Side-chain changes in an antibody Fv against a stress responsive protein

The target, a stress responsive protein or one domain of it: MIKHIVFFKLEDNSEANKKFIQDKIMSMKGKIEYLKHIEVGINFSPEERAFDLALITDFESKEDLAAYAINPIHVEIVNYLKSVNTLTKVVDYEY

The starting Fv: VH: QITLKESGPTLVKPTQTLTLTCTVSGFSLTTEYMHWIRQPPGKALEWLGVIYNPDVKGYNAAFMSRLTITKDNSKNQVVLTMNNMDPVDTATYYCARFYWFIMSFDYWGQGTLVTVSS VL: DIQMTQSPSSLSASVGDRVTITCKASQDIDSFLAWYQQKPGKAPKLLIYDASTRATGVPDRFSGSGYGTDFTFTISSLQPEDIATYFCQQNDILKLTFGQGTKLEIK

Backbone model:
């Protein structure tokens, strides 16, 4: 199994906008067959080092993660996120 | 079956406060979020705001100073309050559910026409 | 704010005609656009979401296309019950905005 984790800082980090962006990312759920798990969390920590959103996804293989990277539904979400994020960090690992 | 219904006064005088109630059934307000939208006669729909919970809500900046949206999950109600009404605020007012899976309004109330005049 | 501009503002067509309505966004909204039908005195009804996906129970004569700023809504063969106002809505950013609507009439 592959875990793909992404943290985002947002240009507009109001609570209503965080929820709207969470929903937009979650709209991929059930539309990409090899995306086995998708979860978007909204950060509640007030620390300056904290990010605004966490995306957590699961894949069965590195090949499926690579397919996800070029999937049109995902690519559209990535392009949207580039317009609203100020910082993005990624961790990928096997488990 | 999912239903949404707006209720409240249909005639308001200038400077008065409008209070509209959206009563929902067929889904839980604890997990679903509601928007208010209005349509002035012959004009485009205008988004007013959204409420997720008391701490998470958003308003259109044009109405922010006089608009309040509240939610009572136990009564299945979302309430719009708009202060200092003016004749230009004459419109049909809708509540609507925004569904995350499709990122669109999948259910709307029937709407209620509110006329603001002396 | 994202302005949504529809064309035409009104349209008259015969039963069986192909009808096309356009919607233009003032900035790139990818495919984050919906189309609604609103019959006189009735609530709006969702027809198309994500620019091109039909909502459940919507007849296949209704379709949408487009990406970025230019979007098209089509009724392939107009039926008498399709008399309504049609409008687009962007869901790219939270200050949601709507097209002004296209009133469709049958000749």
């Amino acid at each position: 199994m592959i875990k793909h984790i992404v943290f985002f800082k947002l240009e507009d980090n109001s609570e209503a906008n965080k929820k709207f962006i969470q929903d937009k990312i979650m709209s991929m759920k059930g539309k990409i067959e090899y995306l086995k798990h998708i979860e978007v969390g909204i950060n509640f920590s007030p620390e300056e080092r904290a990010f605004d959103l966490a995306l957590i996804t699961d894949f069965e293989s590195k090949e499926d993660l690579a397919a996800y990277a070029i999937n049109p539904i995902h690519v559209e979400i990535v392009n949207y996120l580039k317009s609203v994020n100020t910082l993005t960090k990624v961790v990928d690992y096997e488990y | 079956q999912i239903t949404l219904k707006e209720s409240g006064p249909t005639l308001v005088k200038p400077t008065q406060t409008l209070t509209l109630t959206c009563t929902v059934s067929g889904f839980s307000l604890t997990t679903e979020y509601m928007h208010w939208i209005r349509q002035p006669p012959g004009k485009a729909l205008e988004w007013l705001g959204v409420i997720y919970n008391p701490d998470v809500k958003g308003y259109n900046a044009a109405f922010m100073s006089r608009l309040t949206i509240t939610k009572d999950n136990s009564k299945n109600q979302v309430v719009l309050t708009m202060n200092n009404m003016d004749p230009v605020d004459t419109a049909t007012y809708y509540c609507a559910r925004f569904y995350w899976f499709i990122m669109s309004f999948d259910y709307w109330g029937q709407g209620t026409l509110v006329t603001v005049s002396s | 704010d994202i302005q949504m501009t529809q064309s035409p503002s009104s349209l008259s067509a015969s039963v069986g005609d192909r009808v096309t309505i356009t919607c233009k966004a003032s900035q790139d909204i990818d495919s984050f656009l919906a189309w609604y039908q609103q019959k006189p005195g009735k609530a709006p009804k969702l027809l198309i979401y994500d620019a091109s996906t039909r909502a459940t129970g919507v007849p296949d004569r209704f379709s949408g296309s487009g990406y970025g700023t230019d979007f098209t809504f089509t009724i392939s063969s107009l039926q008498p019950e399709d008399i309504a106002t049609y409008f687009c809505q962007q869901n790219d950013i939270l200050k949601l905005t709507f097209g002004q609507g296209t009133k469709l009439e049958i000749k």

The site is mostly helical, spanning E15 to S27 and E76 to S83, with K29 and K31 in a loop. Target residues carry no prefix, while H: and L: mark the antibody's heavy and light chains, each numbered sequentially. All structures and binding effects here come from computation, not measurement. Each mutant is built from and compared with the reference, the best design so far.

1. What does H:D55->F + H:W100->Q + H:M103->I do to the starting design? Prediction: It strongly destabilizes the complex. H:D55 has no lasting contact, but in CDR-H3, H:W100 lies against D23, M26, S27 and K29, and H:M103 against F20, D23 and K24. Disturbing that packing may be the cause, though the mutant cannot be placed reliably and no change can be singled out.

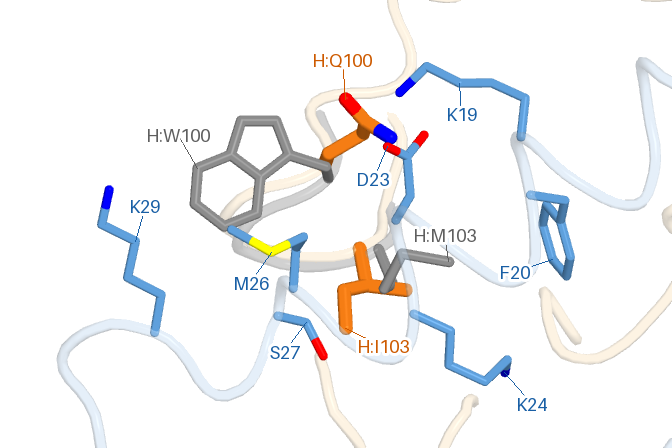
H:W100->Q + H:M103->I overlaid on the reference pose near F20, D23 and M26, with old side chains gray, new ones orange and target residues blue. Dashes in these pictures mark polar contacts in a single prediction; the description keeps to bonds found in a majority of the models.

2. Can a smaller hydrophobic residue serve in CDR-L1, with L:F32->V? Prediction: The mutant scores far below the reference. The phenylalanine bridges K24 and E76, I77 and Y80, touching both helical stretches. Valine probably lacks the reach, although its pose is uncertain.

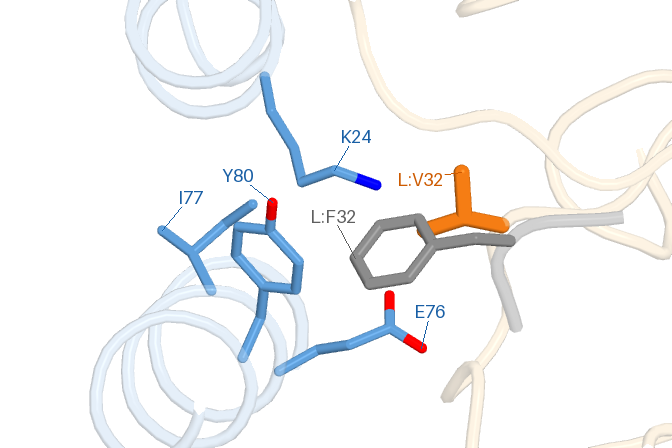
L:F32->V on the reference pose, beside K24, E76, I77 and Y80.

3. What about a positive charge beside E76, with L:S31->K? Prediction: The change is deleterious. Serine hydrogen-bonds to E76 through both backbone and side chain, and lysine replaces this with packing and a salt bridge. L:F32 also loses touch with E76, while H:Y33 gains a hydrogen bond to D23. Serine's close fit seems worth more than the charge pair.

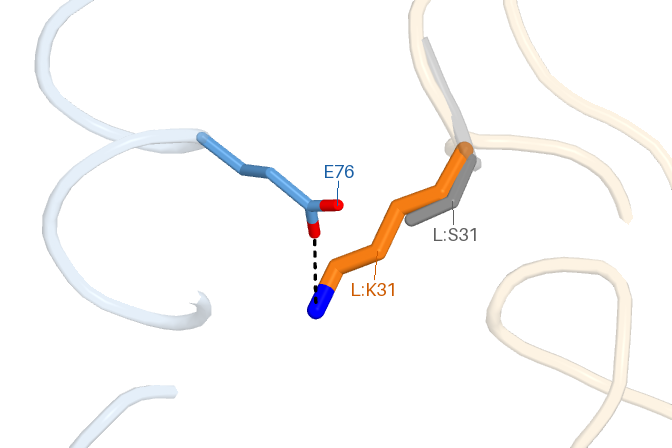
L:S31->K next to E76.

4. How does an acid near K24 fare, with L:F32->E? Prediction: It greatly destabilizes the complex. No dependable pose emerges to show a salt bridge. Taken with valine, this suggests that the surface around I77 and Y80 needs a broad nonpolar partner.

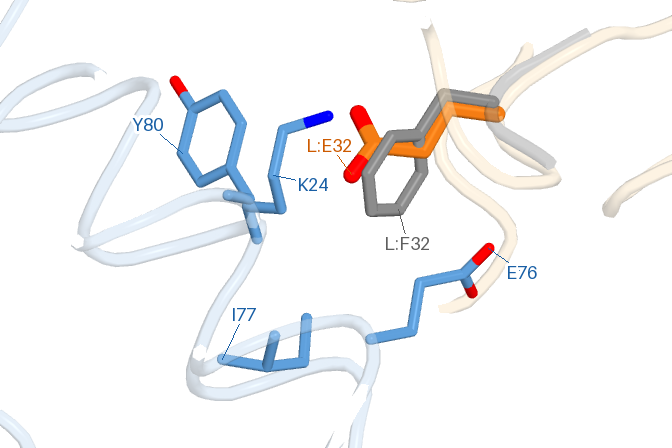
L:F32->E on the reference pose, among K24, E76, I77 and Y80.

5. What follows from H:W100->R + L:S31->N + L:N91->D? Prediction: The combination is strongly deleterious. It alters the tryptophan's packing surface, the serine bonded to E76 and the asparagine whose backbone bonds to K24. With the mutant's placement unresolved, the contacts cannot say which matters most.

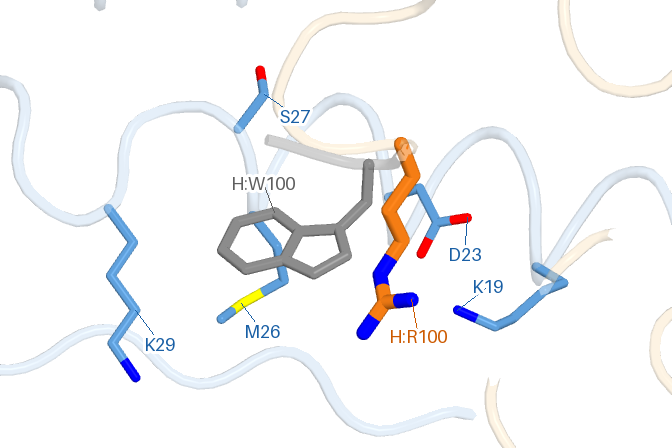
H:W100->R on the reference pose, near D23, M26, S27 and K29.

6. Can another aromatic ring stand in, with H:W100->Y? Prediction: The change is neutral, and the reference stays. Tyrosine keeps the packing against D23, M26 and S27 but misses K29, so that last contact appears dispensable.

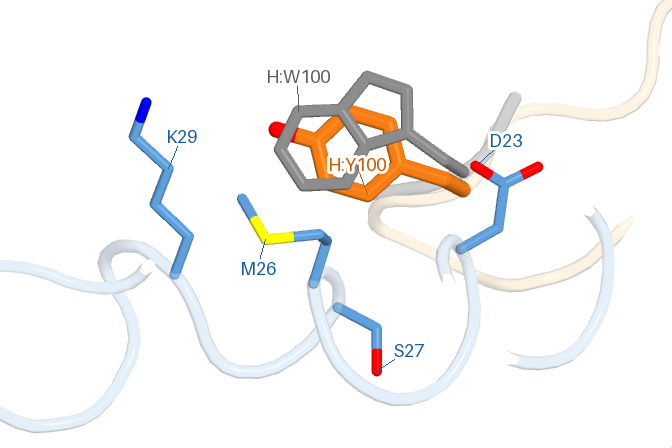
H:W100->Y with D23, M26, S27 and K29.

7. What if the neighboring side chain goes, with H:F101->G? Prediction: This scores below the reference. Phenylalanine rests against K31 and hydrogen-bonds to it through the backbone. Lost packing or a looser loop could be responsible in this background, but the mutant's pose is too uncertain to tell.

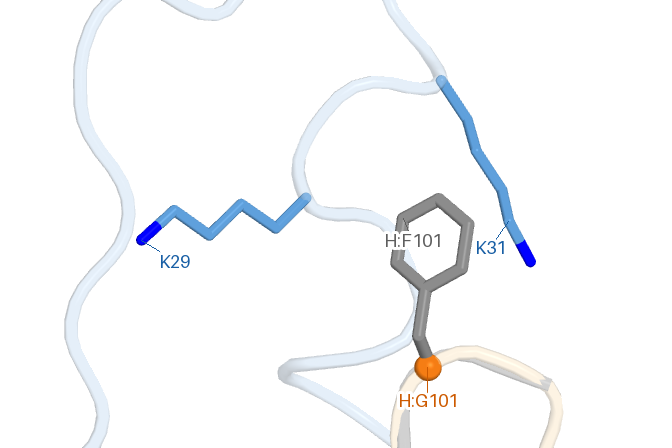
H:F101->G near K29 and K31.

8. How does H:F101->Q + L:D30->F + L:I93->T compare? Prediction: It stabilizes the complex and becomes the reference. L:D30 holds a negative charge close to E76, whereas phenylalanine removes that charge and extends the packing to N79 and Y80. H:Q101 only grazes S27 and K31, and L:T93, like the isoleucine, just brushes F20. Elsewhere, H:Y33 gains hydrogen bonds to D23 and the backbones of K19 and F20, while H:Y52 leaves A16 and L:L96 leaves F20. Relief of repulsion is plausible, but this mutant does not separate the changes.

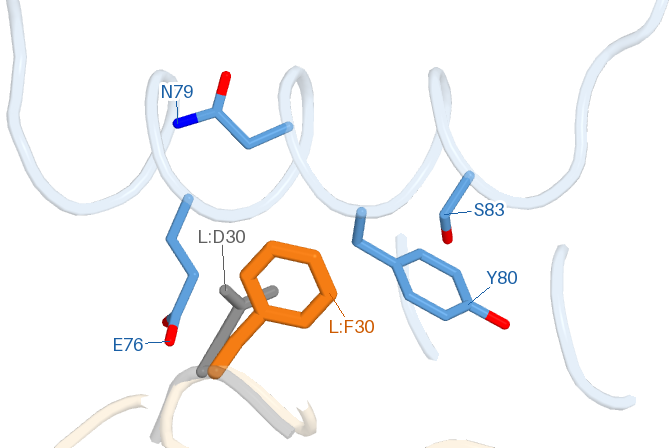
L:D30->F beside E76, N79, Y80 and S83.

9. What does reversing a charge in CDR-L3 do, with L:D92->R? Prediction: The mutant scores far above the reference and replaces it. Aspartate offers a backbone hydrogen bond to Y80. Arginine packs against Y80 and hydrogen-bonds to S83, and L:N91 adds a bond to K24. A long aliphatic stem with a hydrogen-donating tip seems well suited to an aromatic ring with a hydroxyl nearby.

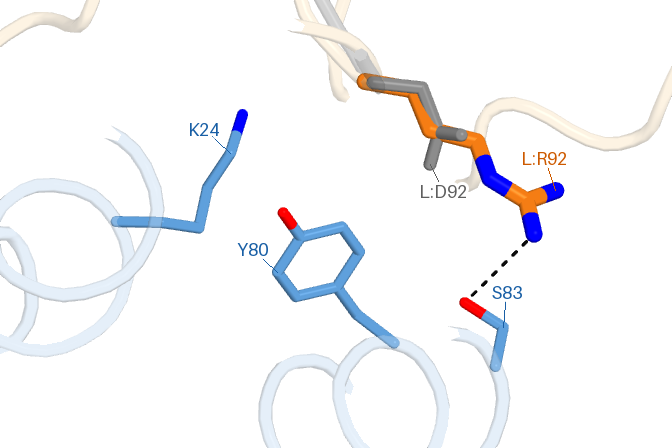
L:D92->R with K24, Y80 and S83.

10. Does H:M34->V, in CDR-H1, make a difference? Prediction: It is beneficial and is carried forward. Neither side chain keeps contact with the target. H:Y52 and H:V56 gain packing on A16 and H:Q101 bonds to the K29 backbone, while H:Y33 loses its contacts with D23 and its bond to the K19 backbone. The effect is presumably indirect, and these mixed shifts do not clearly explain it.

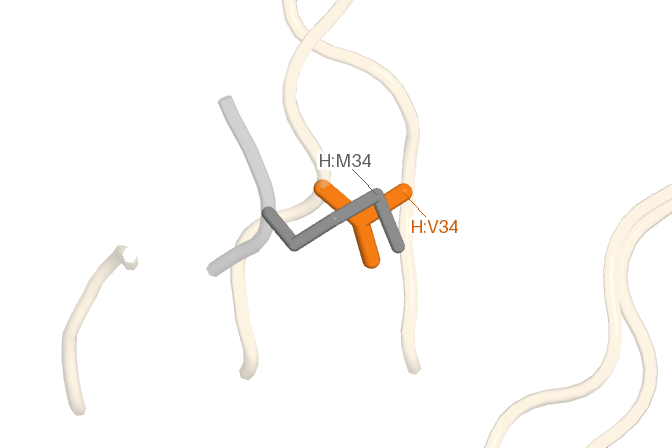
H:M34->V, with no target residue close enough to draw.

11. Where does H:G58->Y + H:W100->R + L:R92->D land? Prediction: It falls far below the reference. H:Y58 packs against A16, which glycine hardly reaches. H:R100 forms a salt bridge with D23 but gives up M26, S27 and K29 and approaches the positive K19. L:D92 loses the bond to S83. Undoing mutant 9 probably contributes, so the cost of H:R100 itself is unknown.

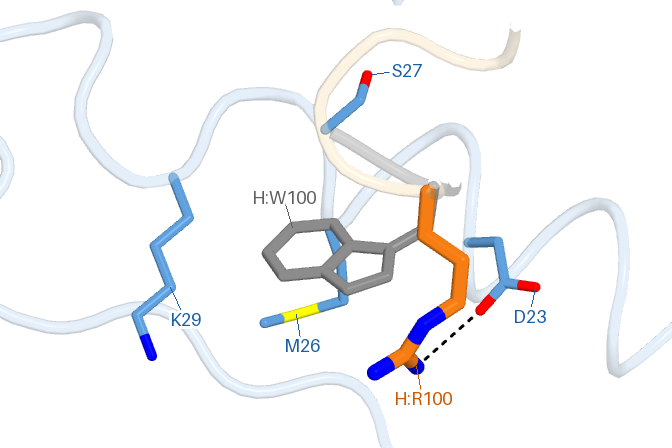
H:W100->R beside D23, M26, S27 and K29.

12. And H:W100->Y + H:Q101->G + L:T93->N? Prediction: The set is neutral and is not kept. Tyrosine covers D23 and M26 but not S27 or K29. Glycine loses the bond to K29 yet retains the backbone bond to K31, and L:N93 remains marginal to F20. H:Y33 gains a bond to K19 and L:L96 returns to F20, perhaps compensating. Unlike in mutant 7, glycine is tolerated in this company.

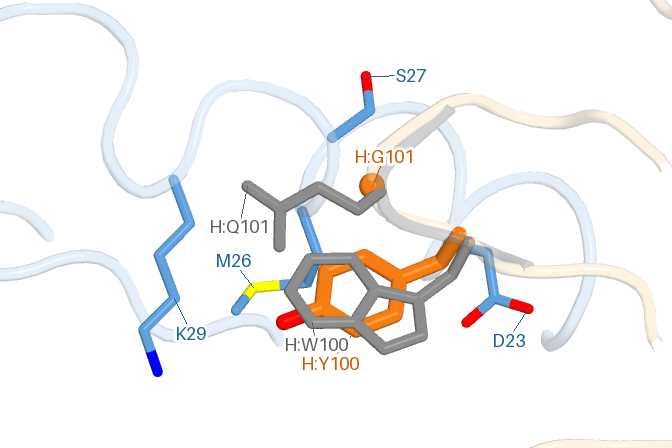
H:W100->Y + H:Q101->G near D23, M26, S27 and K29.

13. What do leucines bring, in H:Q101->L + L:F30->L + L:T93->L? Prediction: Together they destabilize the complex. H:L101 trades the bond to K29 for packing on K31, while L:L30 and L:L93 keep their predecessors' partners. L:D50 loses its salt bridge to K31. The polar losses at the target's loop may outweigh new contacts from L:Y67 to E76 and L:L96 to F20.

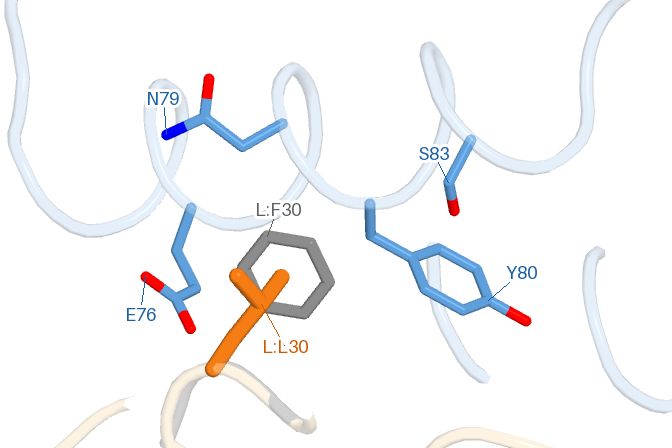
L:F30->L with E76, N79, Y80 and S83.

14. What happens when aspartate returns alone, with L:F30->D? Prediction: The change is strongly deleterious. Packing on N79 and Y80 disappears and the acid again sits by E76, although L:L96 regains F20. This isolates the position and supports a major role for L:F30 in mutant 8.

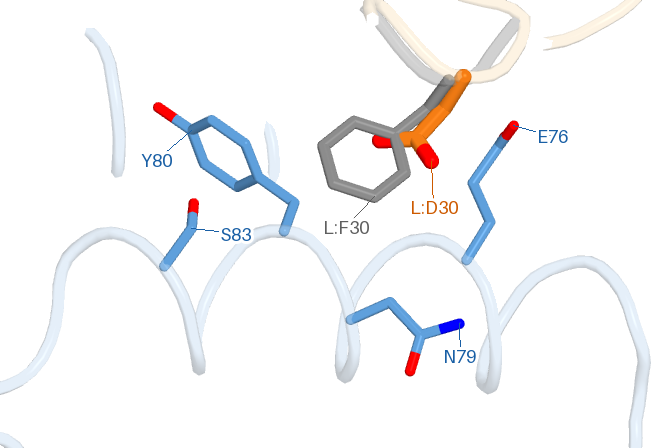
L:F30->D near E76, N79, Y80 and S83.

15. How does H:Y52->R + L:R92->Y + L:L94->I fare? Prediction: It scores far below the reference. The original residues contact A16 and K19, Y80 and S83, and A16 and F20, respectively. Arginine near K19 or loss of the S83 bond could hurt, but there is no trustworthy pose to check either idea.

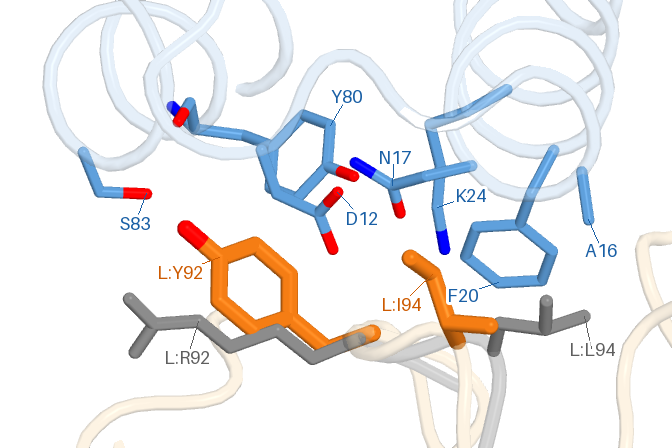
L:R92->Y + L:L94->I on the reference pose, near A16, F20, Y80 and S83.

16. Does a larger ring matter in CDR-H2, with H:Y52->W? Prediction: The mutant scores level with the reference, which stays. Tryptophan meets A16 and K19 just as tyrosine does, while H:Y33 loses K19 and H:V56 loses A16. The extra bulk finds no new partner.

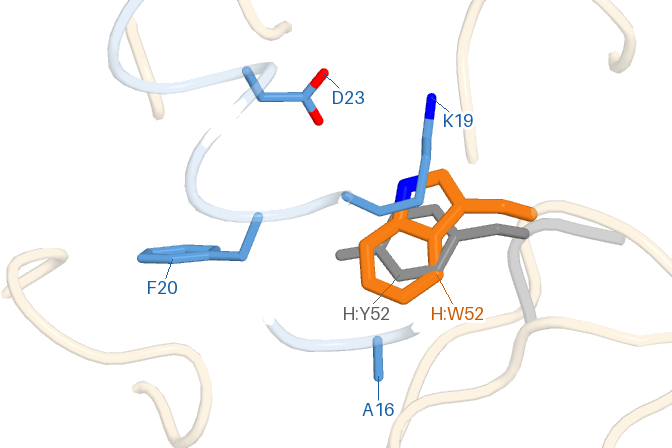
H:Y52->W with A16, K19, F20 and D23.

17. What about trimming the same loop, with H:V56->A? Prediction: The effect is neutral, and valine is retained. Alanine still touches E15 but not A16, H:Y33 loses K19, and L:L96 gains F20. This edge of the site seems tolerant of a smaller side chain.

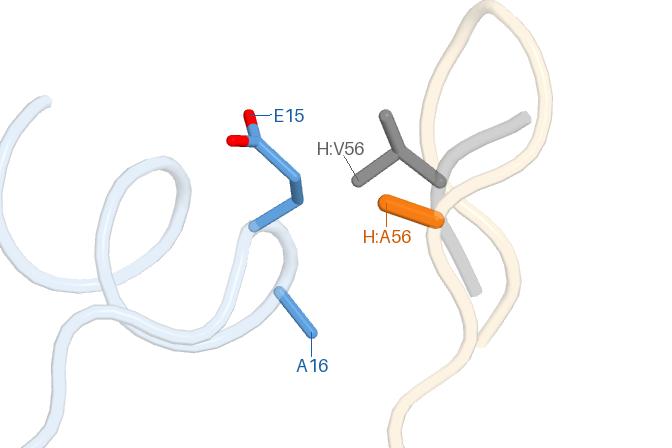
H:V56->A beside E15 and A16.

The best design is mutant 10, which carries H:M34->V + H:F101->Q + L:D30->F + L:D92->R + L:I93->T. It has a confidently modelled interface and is predicted to form a far more stable complex than the start.

Its sequence: VH: QITLKESGPTLVKPTQTLTLTCTVSGFSLTTEYVHWIRQPPGKALEWLGVIYNPDVKGYNAAFMSRLTITKDNSKNQVVLTMNNMDPVDTATYYCARFYWQIMSFDYWGQGTLVTVSS VL: DIQMTQSPSSLSASVGDRVTITCKASQDIFSFLAWYQQKPGKAPKLLIYDASTRATGVPDRFSGSGYGTDFTFTISSLQPEDIATYFCQQNRTLKLTFGQGTKLEIK

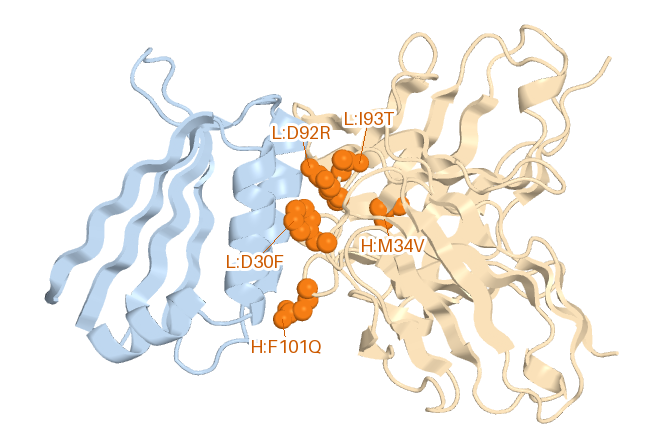
The final complex, with the target pale blue, the binder pale orange and side chains that differ from the start as orange spheres.

What, then, does this target want? The predictions most clearly favor light-chain packing around Y80: phenylalanines at L:30 and L:32, and arginine at L:92 reaching S83, with serine at L:31 hydrogen-bonding to E76. On the heavy chain, they accept tryptophan or tyrosine at H:100 over D23 and M26, and prefer valine to methionine at H:34, away from direct contact. The best model also covers F20 with H:F98, H:M103 and L:L94 and meets the target's loop with polar H:Q101 and L:D50, though none of these is tested alone.

The predictions leave some freedom at H:52 and H:56. They disfavor an acid at L:30 beside E76, a small or acidic replacement for L:F32, and trading the hydrogen bonds of L:S31 for a lysine salt bridge.